Side-chain changes in a minibinder against a bacterial amidohydrolase-related protein

The target is a bacterial protein containing an amidohydrolase-related domain.

Target sequence: MILDAAAENDMPIHIHTSPSGGSDIDNALAMIKKYGKRNKIHVVHMGGGVSGHIKFIPQFCDLVEQGYQVYTDLTWSMVLAHNWLLSEIEERGIGGDRCLFGSDVPWSDFASEYWKIEGAPISEQLKEDIFWNNAERLYSKFW

Starting binder, 65 residues: QLRVEPDPSFSLPGVIDVDFDVERARVAVRYRGRTYTVELDPDRPFTPEAALDALEEALEAAARN

Structure prediction before any mutation:
Amino acid sequence: MILDAAAENDMPIHIHTSPSGGSDIDNALAMIKKYGKRNKIHVVHMGGGVSGHIKFIPQFCDLVEQGYQVYTDLTWSMVLAHNWLLSEIEERGIGGDRCLFGSDVPWSDFASEYWKIEGAPISEQLKEDIFWNNAERLYSKFW
Amino acid sequence: QLRVEPDPSFSLPGVIDVDFDVERARVAVRYRGRTYTVELDPDRPFTPEAALDALEEALEAAARN
Repeated sequence: MILDAAAENDMPIHIHTSPSGGSDIDNALAMIKKYGKRNKIHVVHMGGGVSGHIKFIPQFCDLVEQGYQVYTDLTWSMVLAHNWLLSEIEERGIGGDRCLFGSDVPWSDFASEYWKIEGAPISEQLKEDIFWNNAERLYSKFW
Repeated sequence: QLRVEPDPSFSLPGVIDVDFDVERARVAVRYRGRTYTVELDPDRPFTPEAALDALEEALEAAARN
């Protein structure tokens, strides 16, 4: 089974949702709950558009706490969704090791994406984790 | 209904991408340069159970290629 091979090689599975996001996130959450104890699952762009952000962000820290191997990235955020997720992580003290800077840098403006994180009211350690350490931990064996 | 199409954007080995699309009633797996799309009935509820069944069908097709 292809997901079995991915788990054996510690290879993340990416999930994209449509621009609407909201109903697609219900399916992504079901996938995380079925496979996420065994597979690493990267939900791209915090679940997509505004309706996806609204469903995904409030559940992120809970999923991490429940032992699911969920990851996400802060690129292409709508309506300051990245600040919302970061405030949840700071308040809960969990999930900071599961946030990546971006997966779509060639398709988005790097300076804009960079300053969303650098200017955020979060610790310097969390910024370093988001910019470098989390991606290194998750993907460096495949570089 | 399963469709298979070339997708050079996903040609790198080891990249598996899943795309849930409730608006178009489909689930797609992108793997090794191909997209495997399972289409569901747009007139029926697109439940998480149906989505996972379609996902598993698409994954099985991807594993055979």

The site comprises a target strand, I13 to H16, with neighbouring loops and helices. The binder lays its second strand along this strand and sets its helix against the target's helical surface. All structures and outcomes here come from comparing computed models, and none is measured. Changes are always in the binder, and target residues are identified as such.

Trial 1. L55→M alters a helix leucine that rests on target M31. Its predicted affinity comes out even with the starting design. Methionine also reaches target Y35, while binder V18 loses contact with target M31, so the two shifts may cancel. Leucine stays.

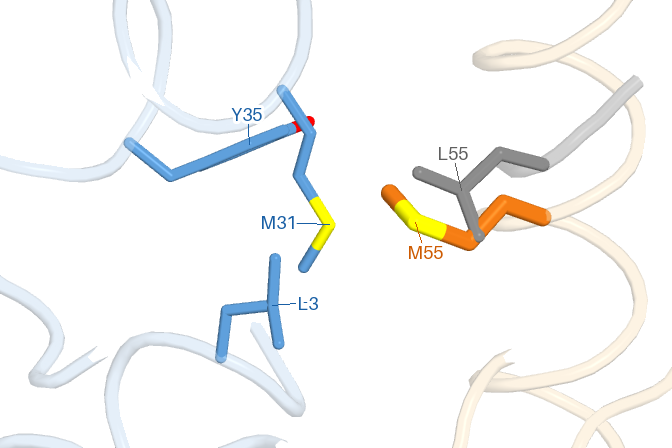
L55→M near target L3, M31 and Y35, with the old side chain gray, the new one orange and target residues blue. In every panel, a dashed line is a polar contact in that particular model; the description keeps to bonds found in a majority of the models.

Trial 2. V18→N replaces a strand valine that touches target M31 and makes backbone hydrogen bonds with target H14 and H16. The predicted outcome, against the best design so far, is a large loss. No reliable bound arrangement emerges. Asparagine is polar and a poor strand former, which probably suits neither the pairing nor the nearby methionine. Valine stays.

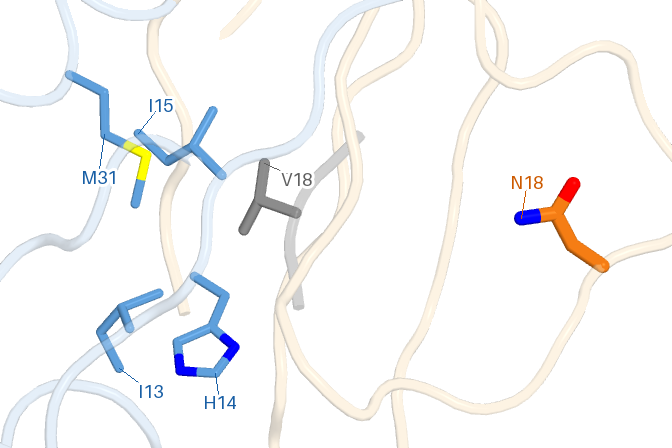
V18→N, overlaid on the earlier design's pose, with target I13, H14, I15 and M31.

Trial 3. D19→P changes the next strand residue, which lies against target H16. Binding is predicted to be strongly disfavoured, and the binder cannot be placed with confidence. Proline lacks a backbone NH and restricts the chain, so it likely distorts the pairing strand. The change is dropped.

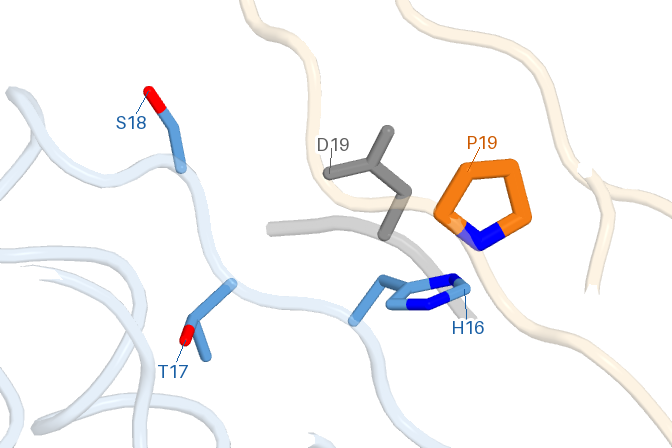
D19→P beside target H16, T17 and S18.

Trial 4. I16→M acts on a strand residue that contacts target I2, M11 and I13 and pairs with the backbone of target H14. The binder is expected to bind about as tightly. Methionine preserves these contacts and adds a backbone-mediated hydrogen bond to target H14, while binder Y31 meets target M11. This nonpolar patch seems to accept either side chain, and isoleucine is retained.

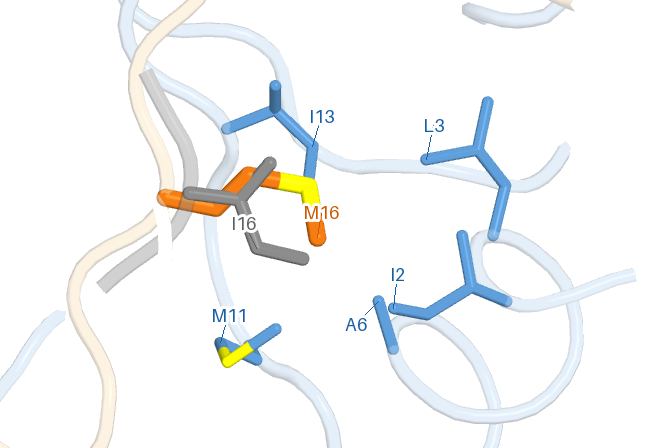
I16→M among target I2, L3, A6, M11 and I13.

Trial 5. V15→I enlarges a loop residue that only grazes target M11. The predicted effect on binding is positive. Isoleucine packs against target M11 and H14, and its extra carbon may offer a little more nonpolar contact at the edge of the site. The change is carried forward.

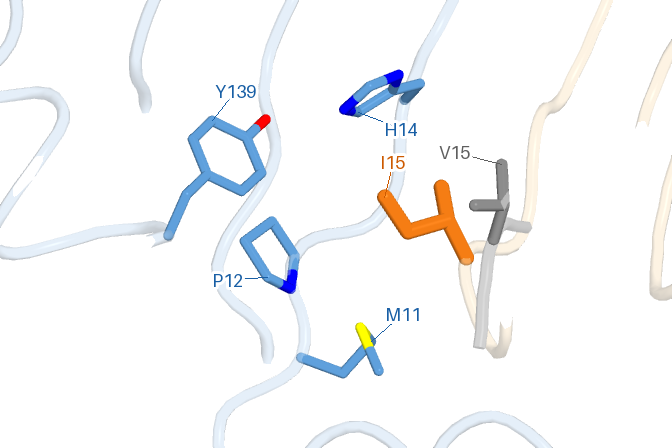
V15→I near target M11, P12, H14 and Y139.

Trial 6. L52→W replaces a helix leucine lying on target A30, M31 and K34. The variant is predicted to be a far weaker binder than the best design so far. Tryptophan adds target Y35, but binder A51 leaves target N27 and binder E56 loses its hydrogen bond to target Y35. The large ring probably pushes the helices out of their close fit. Leucine stays.

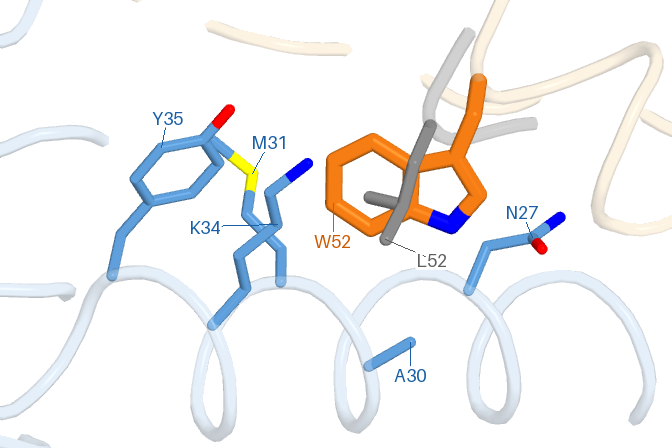
L52→W facing target N27, A30, M31, K34 and Y35.

Trial 7. V22→L changes a loop valine that touches target S23 and D24 and hydrogen-bonds to the latter through the backbone. Predicted affinity falls behind the best design so far. Leucine keeps the bond and the contact with target S23 but no longer packs against target D24. A longer nonpolar group seems ill suited to this polar spot and is not kept.

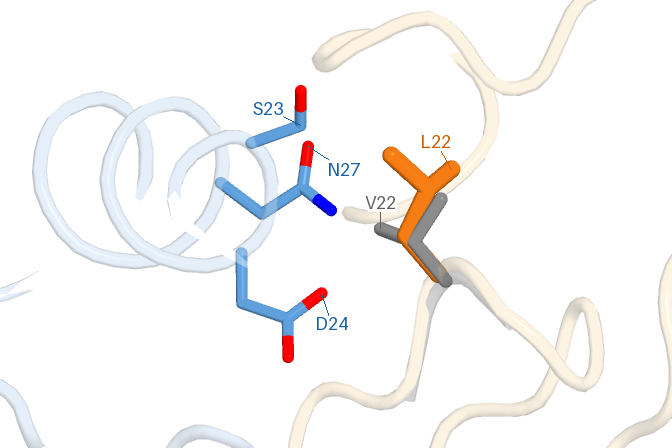
V22→L beside target S23, D24 and N27.

Trial 8. V22→T changes the same valine next to target S23 and D24. The modelled binding outcome is a gain. Threonine retains the backbone bond and adds hydrogen bonds to target D24 and N27, while binder F20 now packs against target D24. A hydroxyl on a valine-sized side chain likely matches these polar neighbours. This becomes the best design so far.

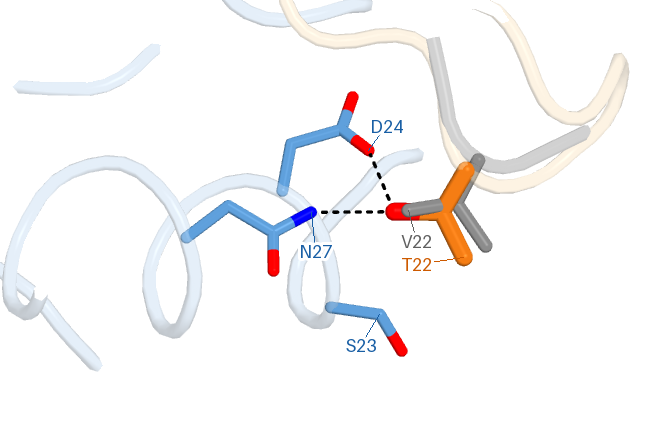
V22→T beside target S23, D24 and N27.

Trial 9. I15→V restores the original residue where isoleucine contacts target M11 and H14, now with binder T22 present. Binding is predicted to be essentially unaffected. Valine only brushes both residues, and binder D17 stops packing against target H14. The earlier advantage of isoleucine may therefore be marginal or depend on context. Isoleucine is nevertheless retained.

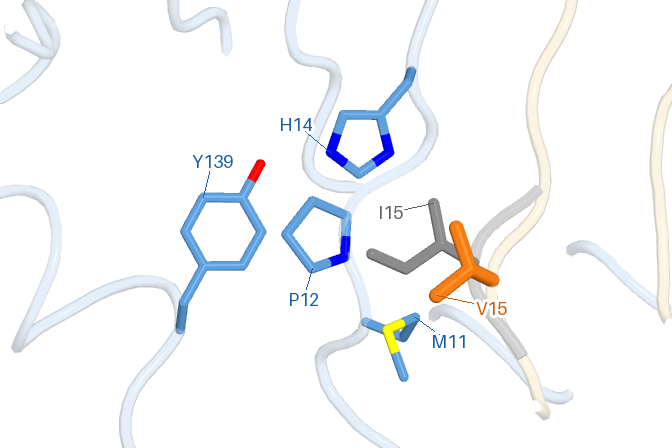
I15→V near target M11, P12, H14 and Y139.

Trial 10. L59→M alters a helix leucine that sits against target I2 and L3. The binder is expected to bind less tightly. Methionine touches the same pair, and along the strand binder I16 and D17 gain contacts while binder D19 loses its contact with target H16. These shifts do not explain the decline, though methionine's flexibility may carry a cost. Leucine stays.

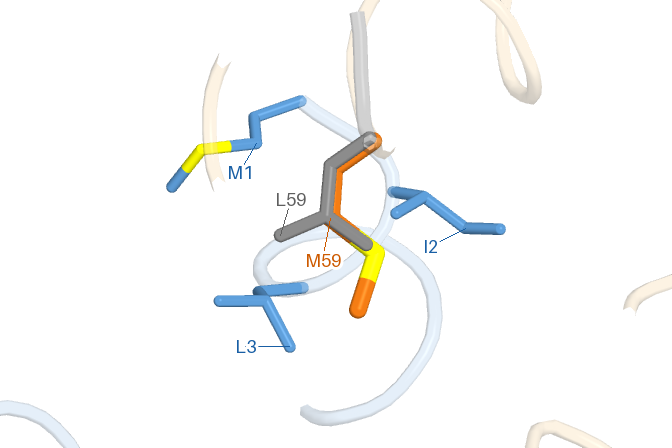
L59→M against target M1, I2 and L3.

Trial 11. D19→E lengthens the acidic side chain next to target H16. The computed effect on binding is neutral. Glutamate makes the same contact, suggesting that extra reach offers nothing here. Aspartate is retained.

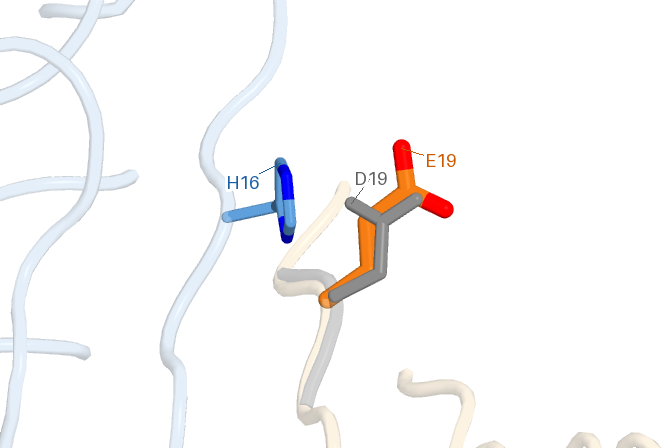
D19→E with target H16.

Trial 12. A63→R replaces an alanine near the helix end that scarcely reaches target I2. The variant is predicted to be comparable to the best design so far. Arginine packs against target I2, but contact from a flexible side chain at the rim probably contributes little. Alanine stays.

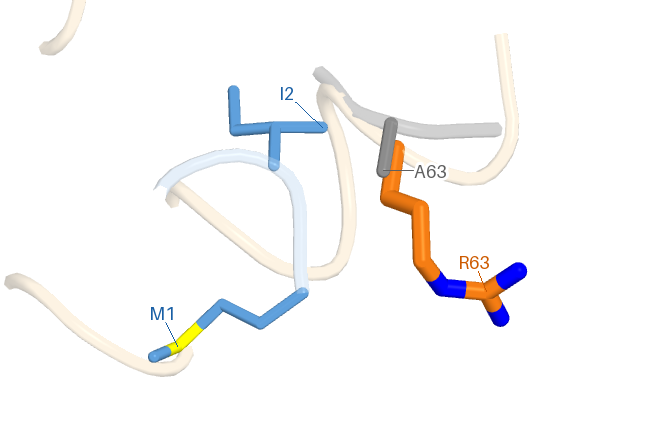
A63→R near target M1 and I2.

Trial 13. T22→F replaces the threonine that touches target S23 and hydrogen-bonds to target D24 and N27. Modelled affinity comes out behind the best design so far. The contact with target S23 and the backbone bond survive, but both side-chain hydrogen bonds disappear. As with leucine, nonpolar bulk appears a poor match for this site. Threonine stays.

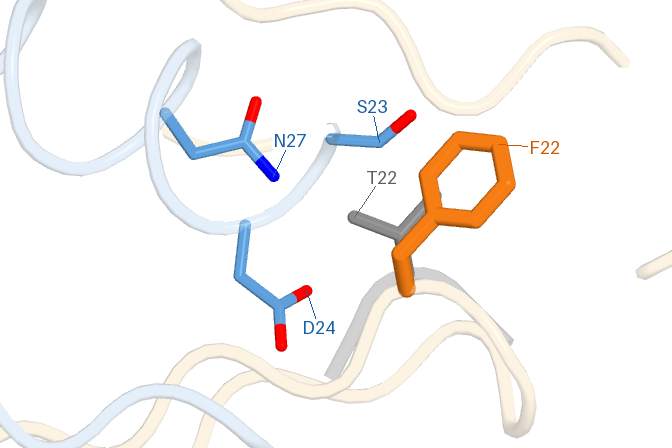
T22→F beside target S23, D24 and N27.

Trial 14. L55→Y puts an aromatic ring in place of the helix leucine on target M31. The predicted outcome is a large loss. Tyrosine adds target Y35 and binder V18 gains target I15, but binder I16 leaves target I13 and binder T22 loses its bond to target N27. Since methionine reached target Y35 without penalty, the rigid ring's bulk is the likely problem. The change is dropped.

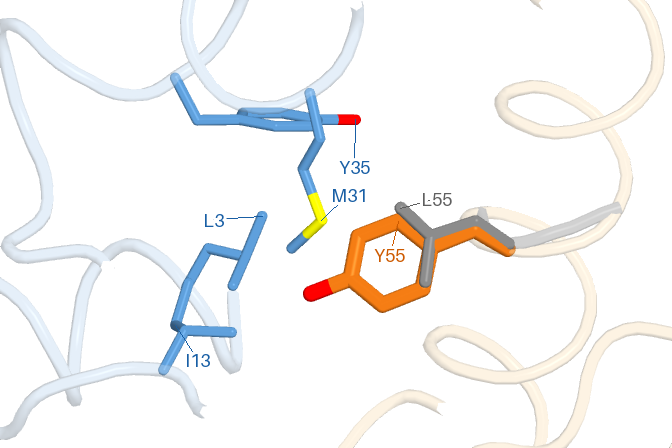
L55→Y among target L3, I13, M31 and Y35.

Trial 15. V18→H changes the valine that pairs with target H14 and H16 and touches target M31. Binding is predicted to be strongly disfavoured, and the model yields no trustworthy placement. A polar ring probably fits badly in the nonpolar space beside the paired strands. Valine stays.

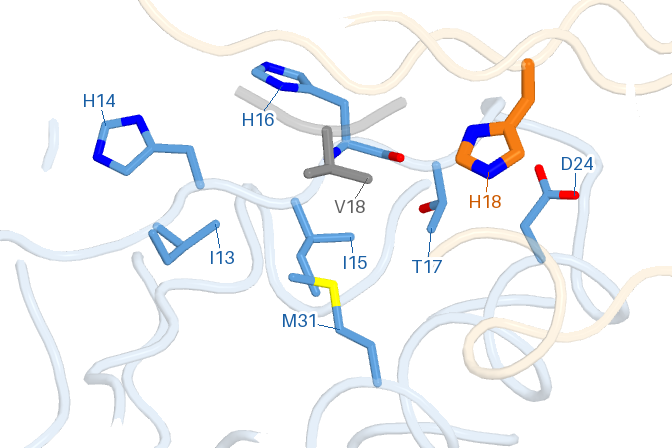
V18→H, overlaid on the earlier design's pose, with target I13 to T17, D24 and M31.

Trial 16. D17→E extends a strand residue that packs against target H14 and hydrogen-bonds to target H16. The binder is expected to bind more tightly. Glutamate keeps both interactions, while binder L12 now meets target Y139 and binder R30 hydrogen-bonds to target H16. The longer side chain may span the histidines more comfortably, and glutamate generally suits strands better than aspartate. The change is carried forward.

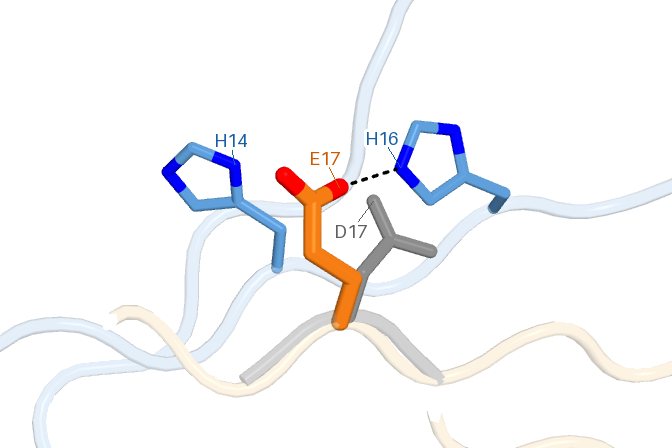
D17→E with target H14 and H16.

Trial 17. V18→A trims the valine that contacts target M31 and pairs with target H14 and H16. The predicted effect on binding is negative. The same contacts persist, so they do not account for the decline, but alanine plausibly underfills the space and supports the strand less well. Valine stays.

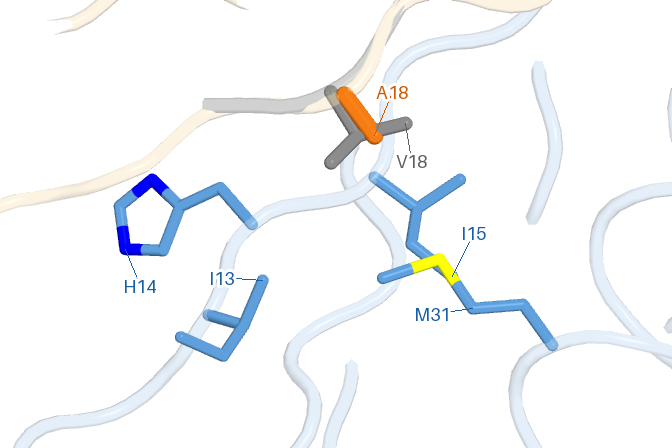
V18→A near target I13, H14, I15 and M31.

Trial 18. D19→V removes the charge from a residue that now only skims target H16. The variant is predicted to bind about as well as the best design so far. Valine packs against target H16, while binder R30 loses its hydrogen bond there. Neither the charge nor that bond appears essential. Aspartate is retained.

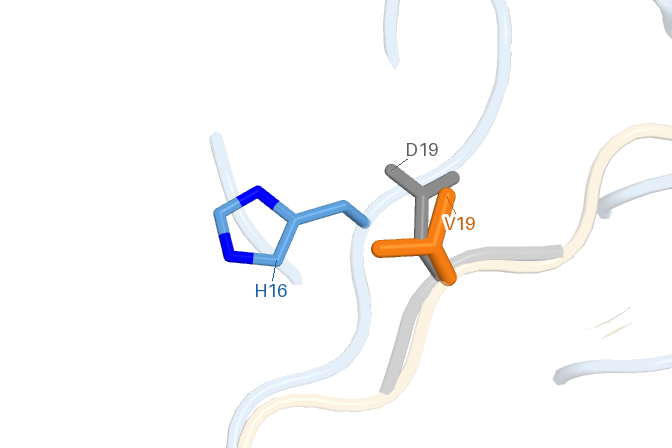
D19→V with target H16.

Trial 19. V18→Y puts a large aromatic residue where valine meets target M31 and pairs with target H14 and H16. Predicted affinity comes out far behind the best design so far, with no dependable model of the complex. Tyrosine is probably too big to fit while the strands remain paired. Valine stays.

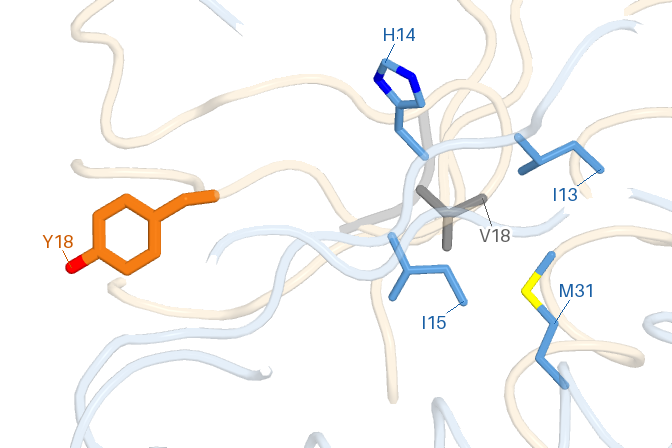
V18→Y, overlaid on the earlier design's pose, with target I13, H14, I15 and M31.

The best design overall carries V15→I, V22→T and D17→E. It is predicted to bind far better than the starting design, with a confidently modelled interface.

Final sequence: QLRVEPDPSFSLPGIIEVDFDTERARVAVRYRGRTYTVELDPDRPFTPEAALDALEEALEAAARN

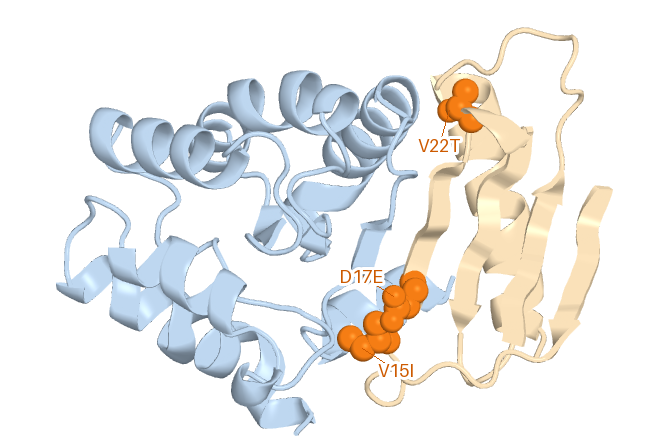
The final complex, with the target pale blue, the binder pale orange and side chains that differ from the start as orange spheres.

The predictions favour a binder whose I16, V18 and F20 pair through the backbone with target H14 and H16. Position 18 is especially sensitive and favours compact, nonpolar valine: alanine fares worse, and asparagine, histidine and tyrosine far worse. Position 16 accepts isoleucine or methionine. Position 17 prefers glutamate to aspartate, while position 19 tolerates aspartate, glutamate or valine but not proline. Binder F20, never varied, covers target I15, D24, N27, A28 and M31.

On the binder helix, the models favour leucines at 52 and 55 over target M31, and at 59 against target I2 and L3. Methionine is tolerated at 55 but not at 59, and tryptophan at 52 and tyrosine at 55 are to be avoided. Binder E56, also never varied, forms a salt bridge with target K34 and a hydrogen bond with target Y35.

At the edges, the predictions favour small, polar threonine at 22 over valine, leucine or phenylalanine. Its hydrogen bonds to target D24 persist in the final model, although the one to target N27 does not. Isoleucine at 15 is a less certain preference, and arginine at 63 brings no predicted benefit.